The target is a phage tail protein from Bifidobacterium.

Target sequence: MSDVVSAVVYPGKLNLTAQQFEQIFGWQFSANTRVEATSPIVEWEDKKPTDKKKLFDGKPAYEARGLEAAALDPTTGEHELQVKGVKVRVRQPVSIPRWTAFVPEGNVTVTFSAFNGTLNCSVLVDNLVPVQRPQAK

Starting binder sequence: MSRKEIIEQLDDLFEFLDNAIQIYRVIKKKKDKDSDSYQNLRFLEILIKRLKEFIVEIIEEIS

Structure prediction before any mutation:
């Protein structure tokens, strides 16, 4: 089975507003530890990082390593589904407290691909903002 | 958003939908599926449904 997916070099890419992303994907991002994305993504050469910033549409981005994506099940509306294989990148530095759900703000670019049946997804956002249930003052 | 920009967005949405369906089919056909694969299948079913619904909404905006 080499169904064109590993040879599907046609990655799905979709540019959305944060509102469209919420409507189509409905993902929230969180981690079980604080996430500090303060170093820009750099280019790699010979399997080693360099000092050269990698550019995404002409601008650097920061990898928010450790975030996991979850979506509400639209059938029940009550359960979150874990979305595996998601890398989250942000146009600006972020510091994300543990156990706090965040959602995109601004523009969102989603890229899908699969290799050997493994889903790879990249989400590039302008910013991440908390989804607050502020009833605990 | 101009009509031209809406039509371009529809093209991008159809391409993304086709890509998602292809990924779904590949994962579905794996002989040895782990728990991550089953979770991704369920997620993709939901995403494909939402993509179709969103595409219909956009088509209705330009009709």
């Amino acid at each position: 089975m080499s169904d064109v997916v590993s040879a599907v070099v046609y990655p799905g890419k979709l540019n959305l507003t944060a509102q469209q992303f919420e409507q189509i994907f409905g993902w929230q991002f969180s981690a079980n530890t604080r996430v500090e994305a303060t170093s820009p993504i750099v280019e790699w050469e010979d399997k080693k990082p360099t000092d050269k910033k990698k550019l995404f549409d002409g601008k650097p981005a920061y990898e928010a390593r450790g975030l996991e994506a979850a979506a509400l099940d639209p059938t029940t509306g009550e359960h979150e589904l874990q979305v595996k294989g998601v890398k989250v990148r942000v146009r600006q530095p972020v510091s994300i407290p543990r156990w706090t759900a965040f959602v995109p703000e601004g523009n969102v670019t989603v890229t899908f691909s699969a290799f050997n049946g493994t889903l790879n997804c990249s989400v590039l956002v302008d910013n991440l903002v908390p989804v607050q249930r502020p009833q605990a003052k | 958003m101009s009509r031209k920009e809406i039509i371009e967005q529809l093209d991008d949405l159809f391409e993304f939908l086709d890509n998602a369906i292809q990924i779904y089919r590949v994962i579905k056909k794996k002989k040895d599926k782990d728990s991550d694969s089953y979770q991704n299948l369920r997620f993709l079913e939901i995403l494909i449904k939402r993509l179709k619904e969103f595409i219909v909404e956009i088509i209705e905006e330009i009709s």

Every structure and outcome here is a prediction, and none comes from a binding measurement.

## Trial 1: E15F and L44F

What happens when the binder takes a phenylalanine in each helix, with E15F and L44F? E15 has no steady contact with the target, and L44 only grazes the target's F112.

Result: The design ranks far worse. It can no longer be placed on the target with confidence. A ring at position 44 may crowd the area around F112, but either change could be responsible.

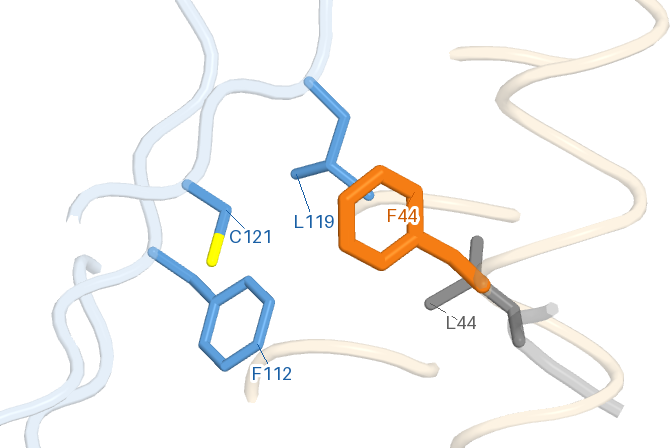
Close-up of L44F near the target's F112, L119 and C121, with the old side chain gray, the new one orange and target residues blue. Each close-up shows one of several predicted models, with close polar atoms joined by dashes; the text goes by what most predictions agree on, which may be fewer bonds.

## Trial 2: L51E

Can a charge replace a leucine in the second helix? L51E changes a binder residue that rests against the target's I24.

Result: This is a far poorer predicted binder, with no reliable binding position. The likely cause is that glutamate gives up water to sit beside a hydrocarbon side chain that cannot compensate for its charge.

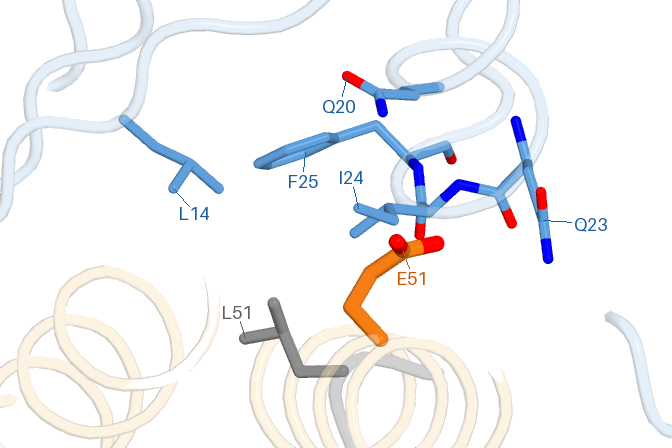
L51E laid onto the earlier design's pose, near the target's Q20, I24 and F25.

## Trial 3: I46L

Does the branching of a side chain matter at binder position 46? I46L swaps isomers where the isoleucine lightly brushes the target's L81.

Result: The ranking is about the same. L46 has no steady target contact, and the binder's Q9 loses a hydrogen bond to the target's Q20. Neither contact seems to count for much, and the starting design stays.

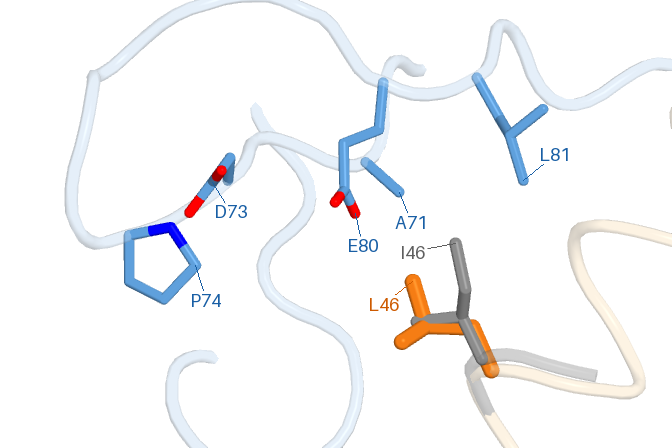
I46L beside the target's D73, P74 and L81.

## Trial 4: D36K

What does reversing a charge do? D36K alters a residue in the binder's second helix that lies against the target's K84.

Result: The modelled interface deteriorates. K36 still touches K84, so two positive charges now probably repel where opposite charges could attract.

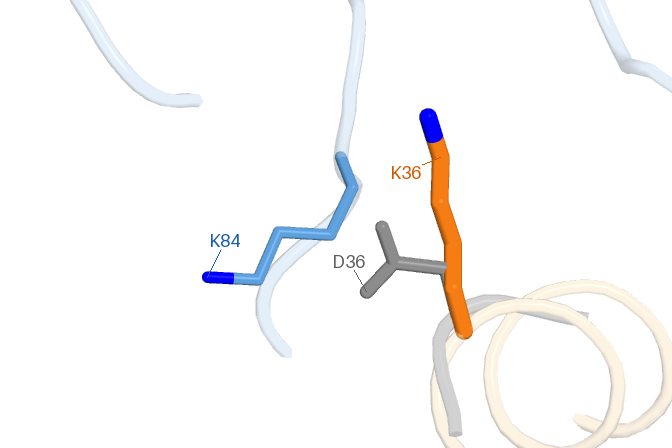
D36K next to the target's K84.

## Trial 5: R50F

Can an aromatic ring stand in for arginine, as in R50F? The binder's R50 leans on the target's I24 and hydrogen-bonds to the backbone of its F25.

Result: The variant ranks far worse, and its placement becomes uncertain. Phenylalanine cannot make that hydrogen bond, but the larger problem may be fitting a broad, rigid ring where a flexible chain lay.

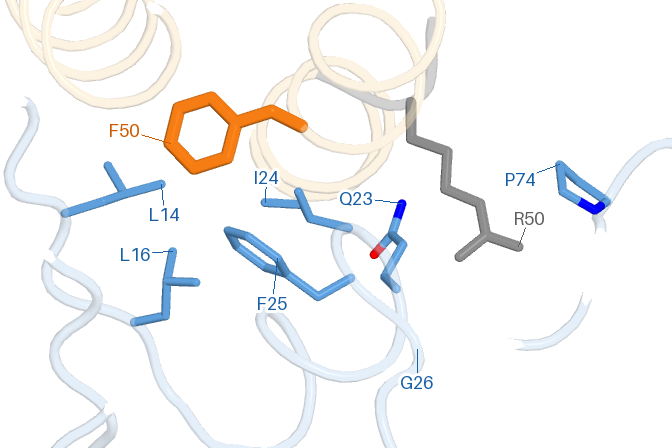
R50F laid onto the earlier design's pose, near the target's I24, F25 and G26.

## Trial 6: F16W

How does a larger ring fare in the first helix? F16W replaces a binder residue nestled among the target's G12, K13, L14, F25, V110 and F112.

Result: Predicted binding is much poorer. W16 keeps most of those neighbors but loses V110. The binder's N19 also loses its hydrogen bond to the backbone of target Y10, and its I23 leaves target L119. Tryptophan seems too large to settle in, displacing the helix.

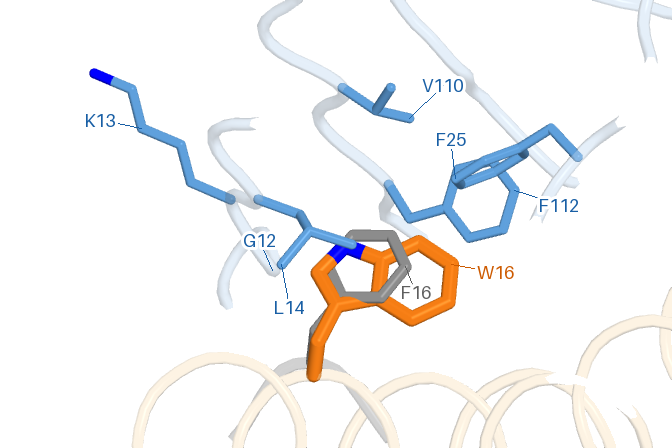
F16W among the target's G12, L14, F25, V110 and F112.

## Trial 7: I27V and L47V

What if two hydrophobic side chains shrink, with I27V and L47V? The binder's I27 skims the target's G117 and L119, while L47 presses against its I24, F25 and F112.

Result: The modelled interface improves, and this becomes the best design so far. V27 keeps the same light touch, and V47 retains only F25. Elsewhere, binder residues A20 and L44 gain contact with target F112, and K30 hydrogen-bonds to target T118. The binder's F43 loses F112, and Q9 loses its bond to target Q20. Less bulk may let the helices seat differently, though neither change can be credited alone.

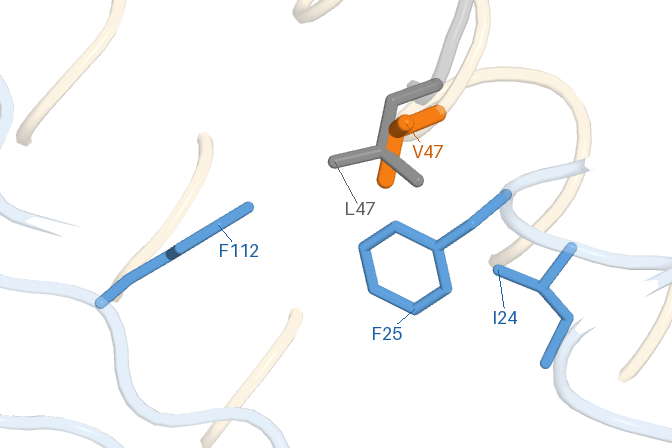
L47V facing the target's I24, F25 and F112.

## Trial 8: D12E and E57Y

How do D12E and E57Y affect the interface's edge? The binder's D12 has only a glancing contact with target L14, and E57 hydrogen-bonds to target Q23.

Result: The pair ranks worse than the best design so far. E12 gains a hydrogen bond to target N15, but Y57 finds no steady partner, and the binder's A20 slips off target F112. These losses may outweigh the new bond, although the two changes cannot be separated.

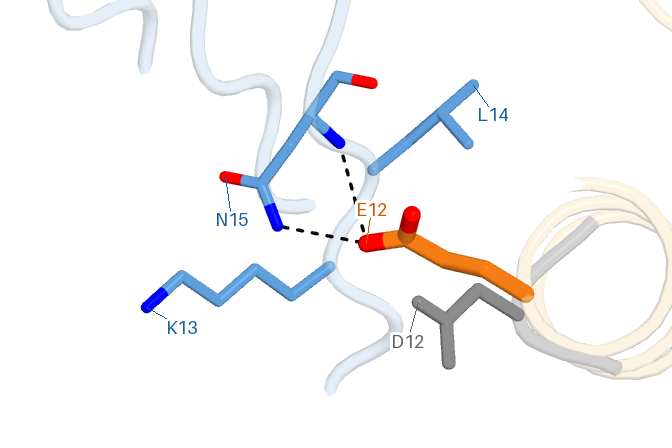
D12E near the target's K13, L14 and N15.

## Trial 9: F43M

Does binder position 43 need a ring? F43M changes a second-helix residue whose only firm contact in the best design so far is the target's V83.

Result: This is a better predicted binder, and F43M is carried forward. M43 reaches the target's W27 and F112 as well as V83. The binder's R42 gains contact with target L81, while A20 loses F112. Flexible methionine probably follows this hydrophobic surface more easily than a rigid ring.

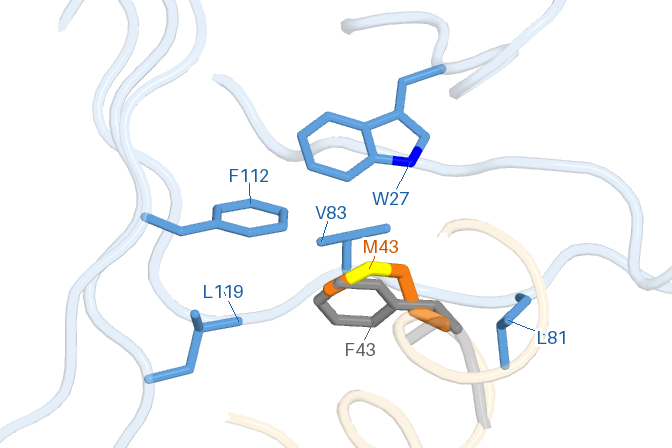
F43M among the target's W27, V83 and F112.

## Trial 10: R50M

Would methionine also serve at position 50? R50M removes the binder arginine that touches target I24 and hydrogen-bonds to the backbone of target F25.

Result: The ranking hardly moves, so R50 stays. M50 keeps the I24 contact without the hydrogen bond. The bond therefore looks dispensable here, which suggests that phenylalanine's trouble in trial 5 was its shape.

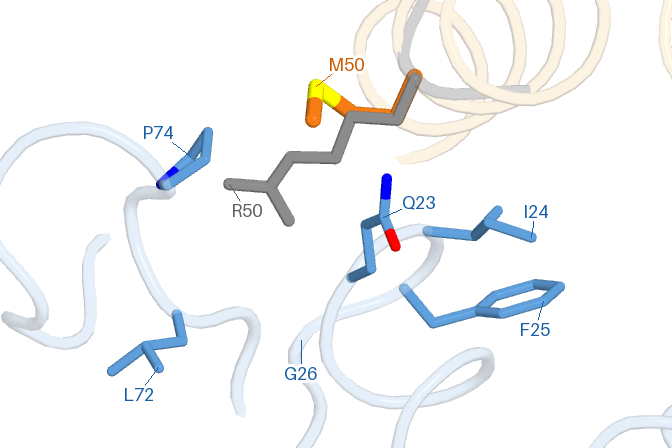
R50M beside the target's I24, F25 and G26.

## Trial 11: V26A and Q39L

What comes of pairing V26A with Q39L? The binder's V26 sits against target V9, and Q39 grazes the target's L81, Q82 and K84.

Result: The modelled interface is about as good as before, and neither change is kept. A26 only brushes V9 and G117, while L39 settles against L81 and K84. A loss and a gain may cancel, or both may be minor.

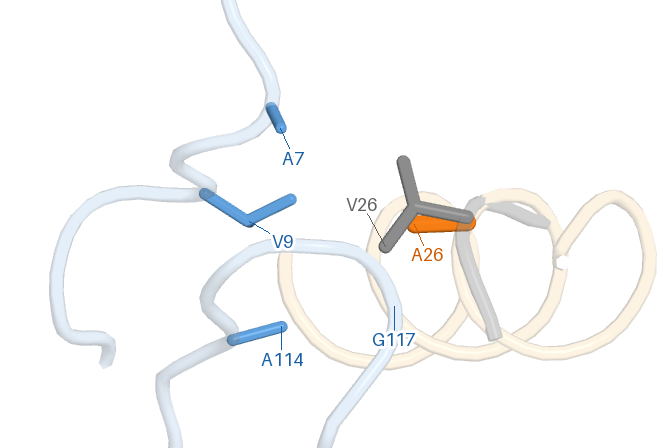
V26A near the target's A7, V9 and G117.

## Trial 12: Q9F and Q39L

How does Q39L fare alongside Q9F? Both binder glutamines touch the target lightly, Q9 at Q20 and Q39 at L81, Q82 and K84.

Result: The design ranks about level, and both glutamines stay. F9 meets the target's L16 and Q20, and L39 its K84. The binder's V26 also reaches target A7, and R50 hydrogen-bonds to the backbone of target L72. The contacts do not explain why these gains bring no benefit.

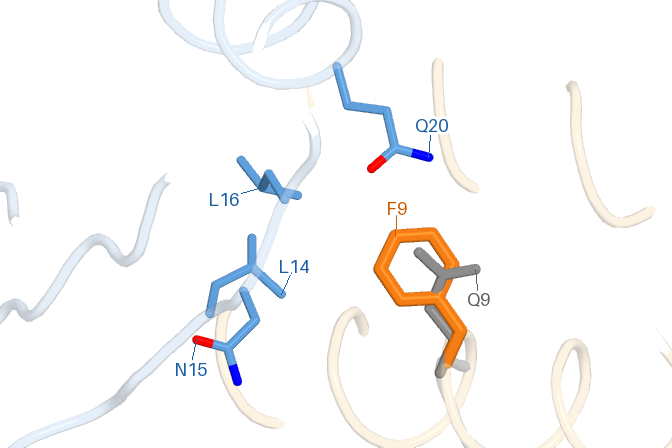
Q9F beside the target's L16 and Q20.

## Trial 13: A20V

Is there room for more than alanine at binder position 20? A20V enlarges a side chain that only just reaches the target's F112.

Result: Predicted binding is essentially unchanged, and A20 stays. V20 makes firmer contact with F112, but the binder's F16 loses target V110, so one contact may simply be traded for another.

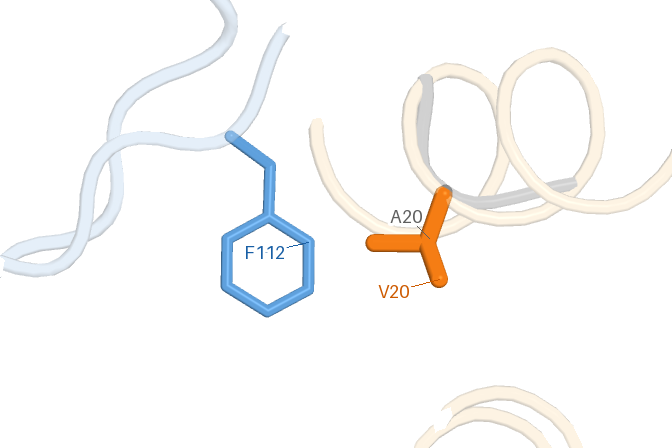
A20V facing the target's F112.

## Trial 14: Q22M and F54M

What do two methionines, Q22M and F54M, do? The binder's Q22 touches target V9, and F54 lies along the target helix bearing Q20, Q23 and I24.

Result: The variant ranks about the same and is set aside. M54 keeps those helix contacts, suggesting that a ring is not essential there. M22 has no steady contact, the binder's I23 loses target L119, and E57 loses its hydrogen bond to target Q23. That bond alone may not explain trial 8.

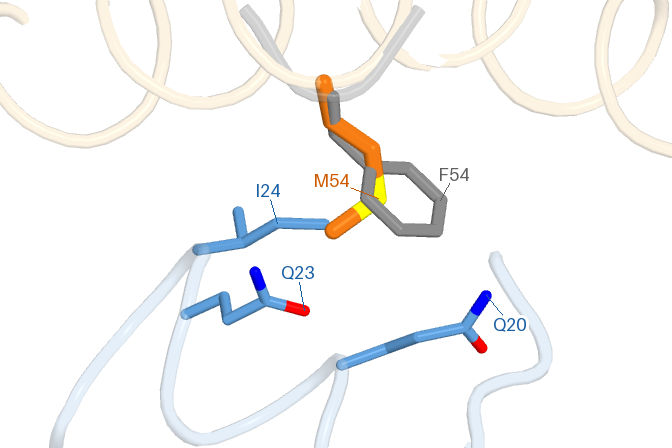
F54M against the target's Q20, Q23 and I24.

## Trial 15: Q39L

What does Q39L do by itself? The binder's glutamine skims the target's L81, Q82 and K84.

Result: The modelled interface holds steady, and Q39 stays. L39 rests against K84, a contact that apparently adds little. This suggests that V26A and Q9F were also near neutral.

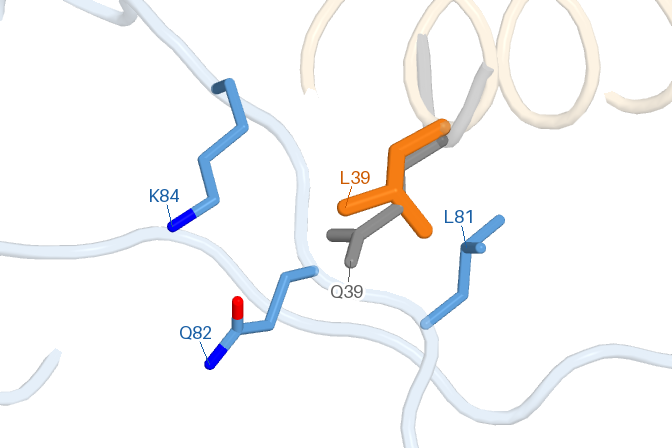
Q39L near the target's L81, Q82 and K84.

## Trial 16: F16I

Can a smaller, branched side chain fill binder position 16? F16I removes the ring that touches the target's G12, K13, L14, F25, V110 and F112.

Result: The modelled interface deteriorates sharply. I16 keeps only G12, L14 and F112, and the binder's M43 and L44 both lose F112. Isoleucine probably underfills the site. With tryptophan also faring badly, the site appears closely matched to phenylalanine's size and shape.

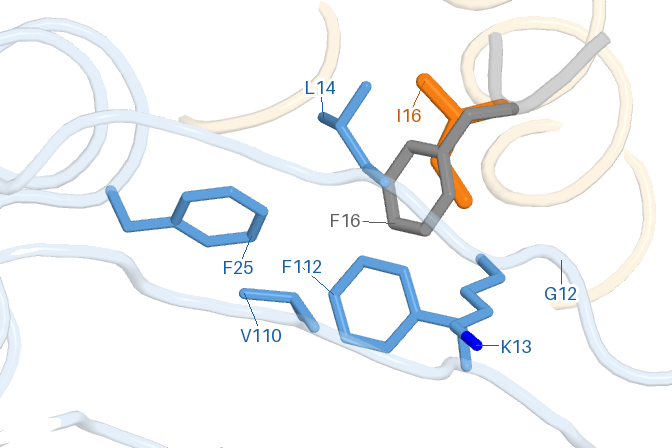
F16I among the target's G12, L14, F25, V110 and F112.

## Trial 17: A20V and I23V

What if bulk shifts along the first helix, with A20V and I23V? The binder's A20 grazes target F112, and I23 touches the target's V9, F112, S113, A114 and L119.

Result: There is no real change in rank, and the pair is not kept. V20 contacts F112, and V23 keeps everything but L119. The binder's V27 picks up L119, perhaps compensating, and V26 reaches target A7.

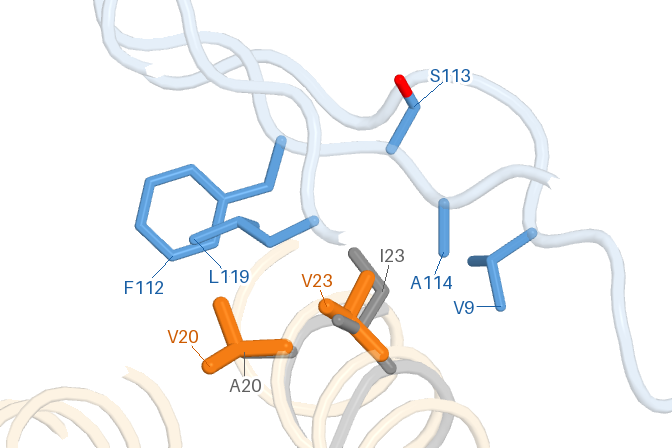
I23V and A20V near the target's V9, F112, A114 and L119.

## Trial 18: N40S

Does a shorter polar residue work at binder position 40? N40S replaces an asparagine that touches the target's K84 and L119 and hydrogen-bonds to the K84 backbone.

Result: It is a comparable predicted binder, so N40 stays. S40 retains only L119, the binder's D36 loses K84, and V26 gains target A7. The contacts with K84 seem optional, even though a like charge beside it was costly in trial 4.

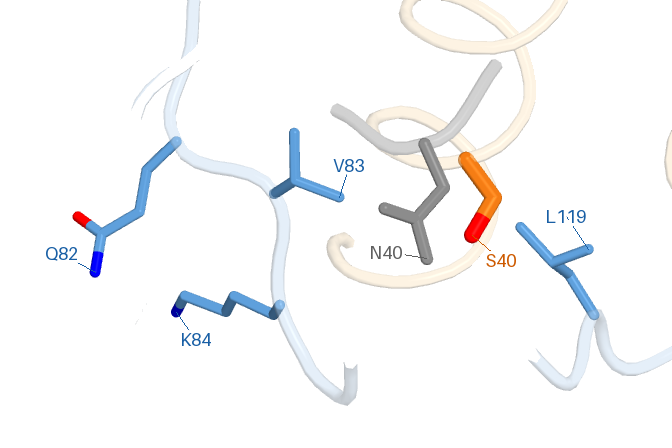
N40S near the target's K84 and L119.

## Trial 19: Q39L and V56A

How does Q39L combine with V56A? The binder's Q39 brushes the target's L81, Q82 and K84, while V56 has no steady target contact.

Result: The design ranks about the same and is not adopted. L39 again touches K84, A56 stays clear of the target, and the binder's V26 gains target A7. Neither changed position appears to contribute much.

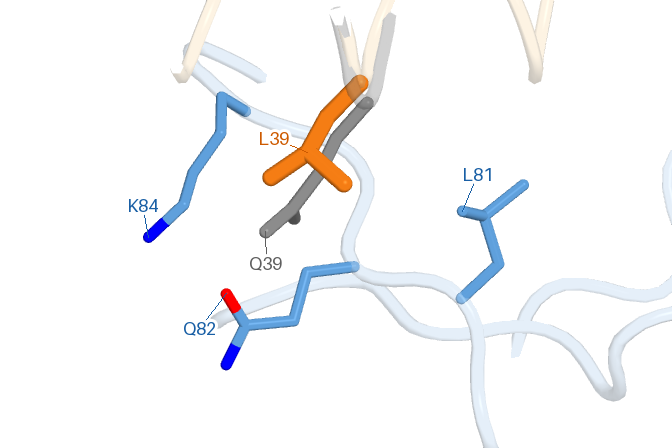
Q39L beside the target's L81, Q82 and K84.

## What this target wants

The best design overall comes from trial 9 and carries I27V, F43M and L47V. It ranks far better than the start, and its predicted interface is confident.

Final sequence: MSRKEIIEQLDDLFEFLDNAIQIYRVVKKKKDKDSDSYQNLRMLEIVIKRLKEFIVEIIEEIS

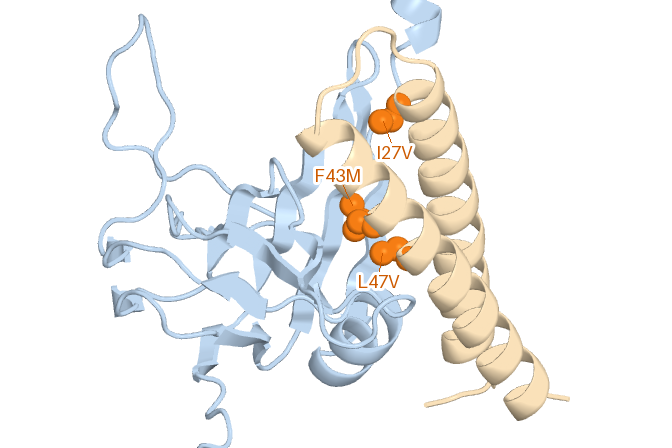
The whole final complex, with the target pale blue, the binder pale orange and side chains that differ from the start as orange spheres.

The predictions favor a well-fitted hydrophobic center around the target's I24, F25 and F112. Binder position 16 wants phenylalanine, with both tryptophan and isoleucine faring far worse. Position 43 prefers methionine to phenylalanine, and valines at 27 and 47 are favored as a pair. Leucine suits position 51 against target I24, and position 50 accepts a flexible chain, either arginine or methionine. Hydrophobic residues at 23 and 54 extend the interface with some freedom of shape.

The predictions argue against glutamate at 51, phenylalanine at 50 and lysine at 36 beside the target's K84, as well as the pairs E15F with L44F and D12E with E57Y. Extra hydrophobic contact at positions 9, 20 and 39 brings no clear gain, and several hydrogen bonds can be lost at little cost. In these models, the fit of the central side chains matters more than added contacts at the edge.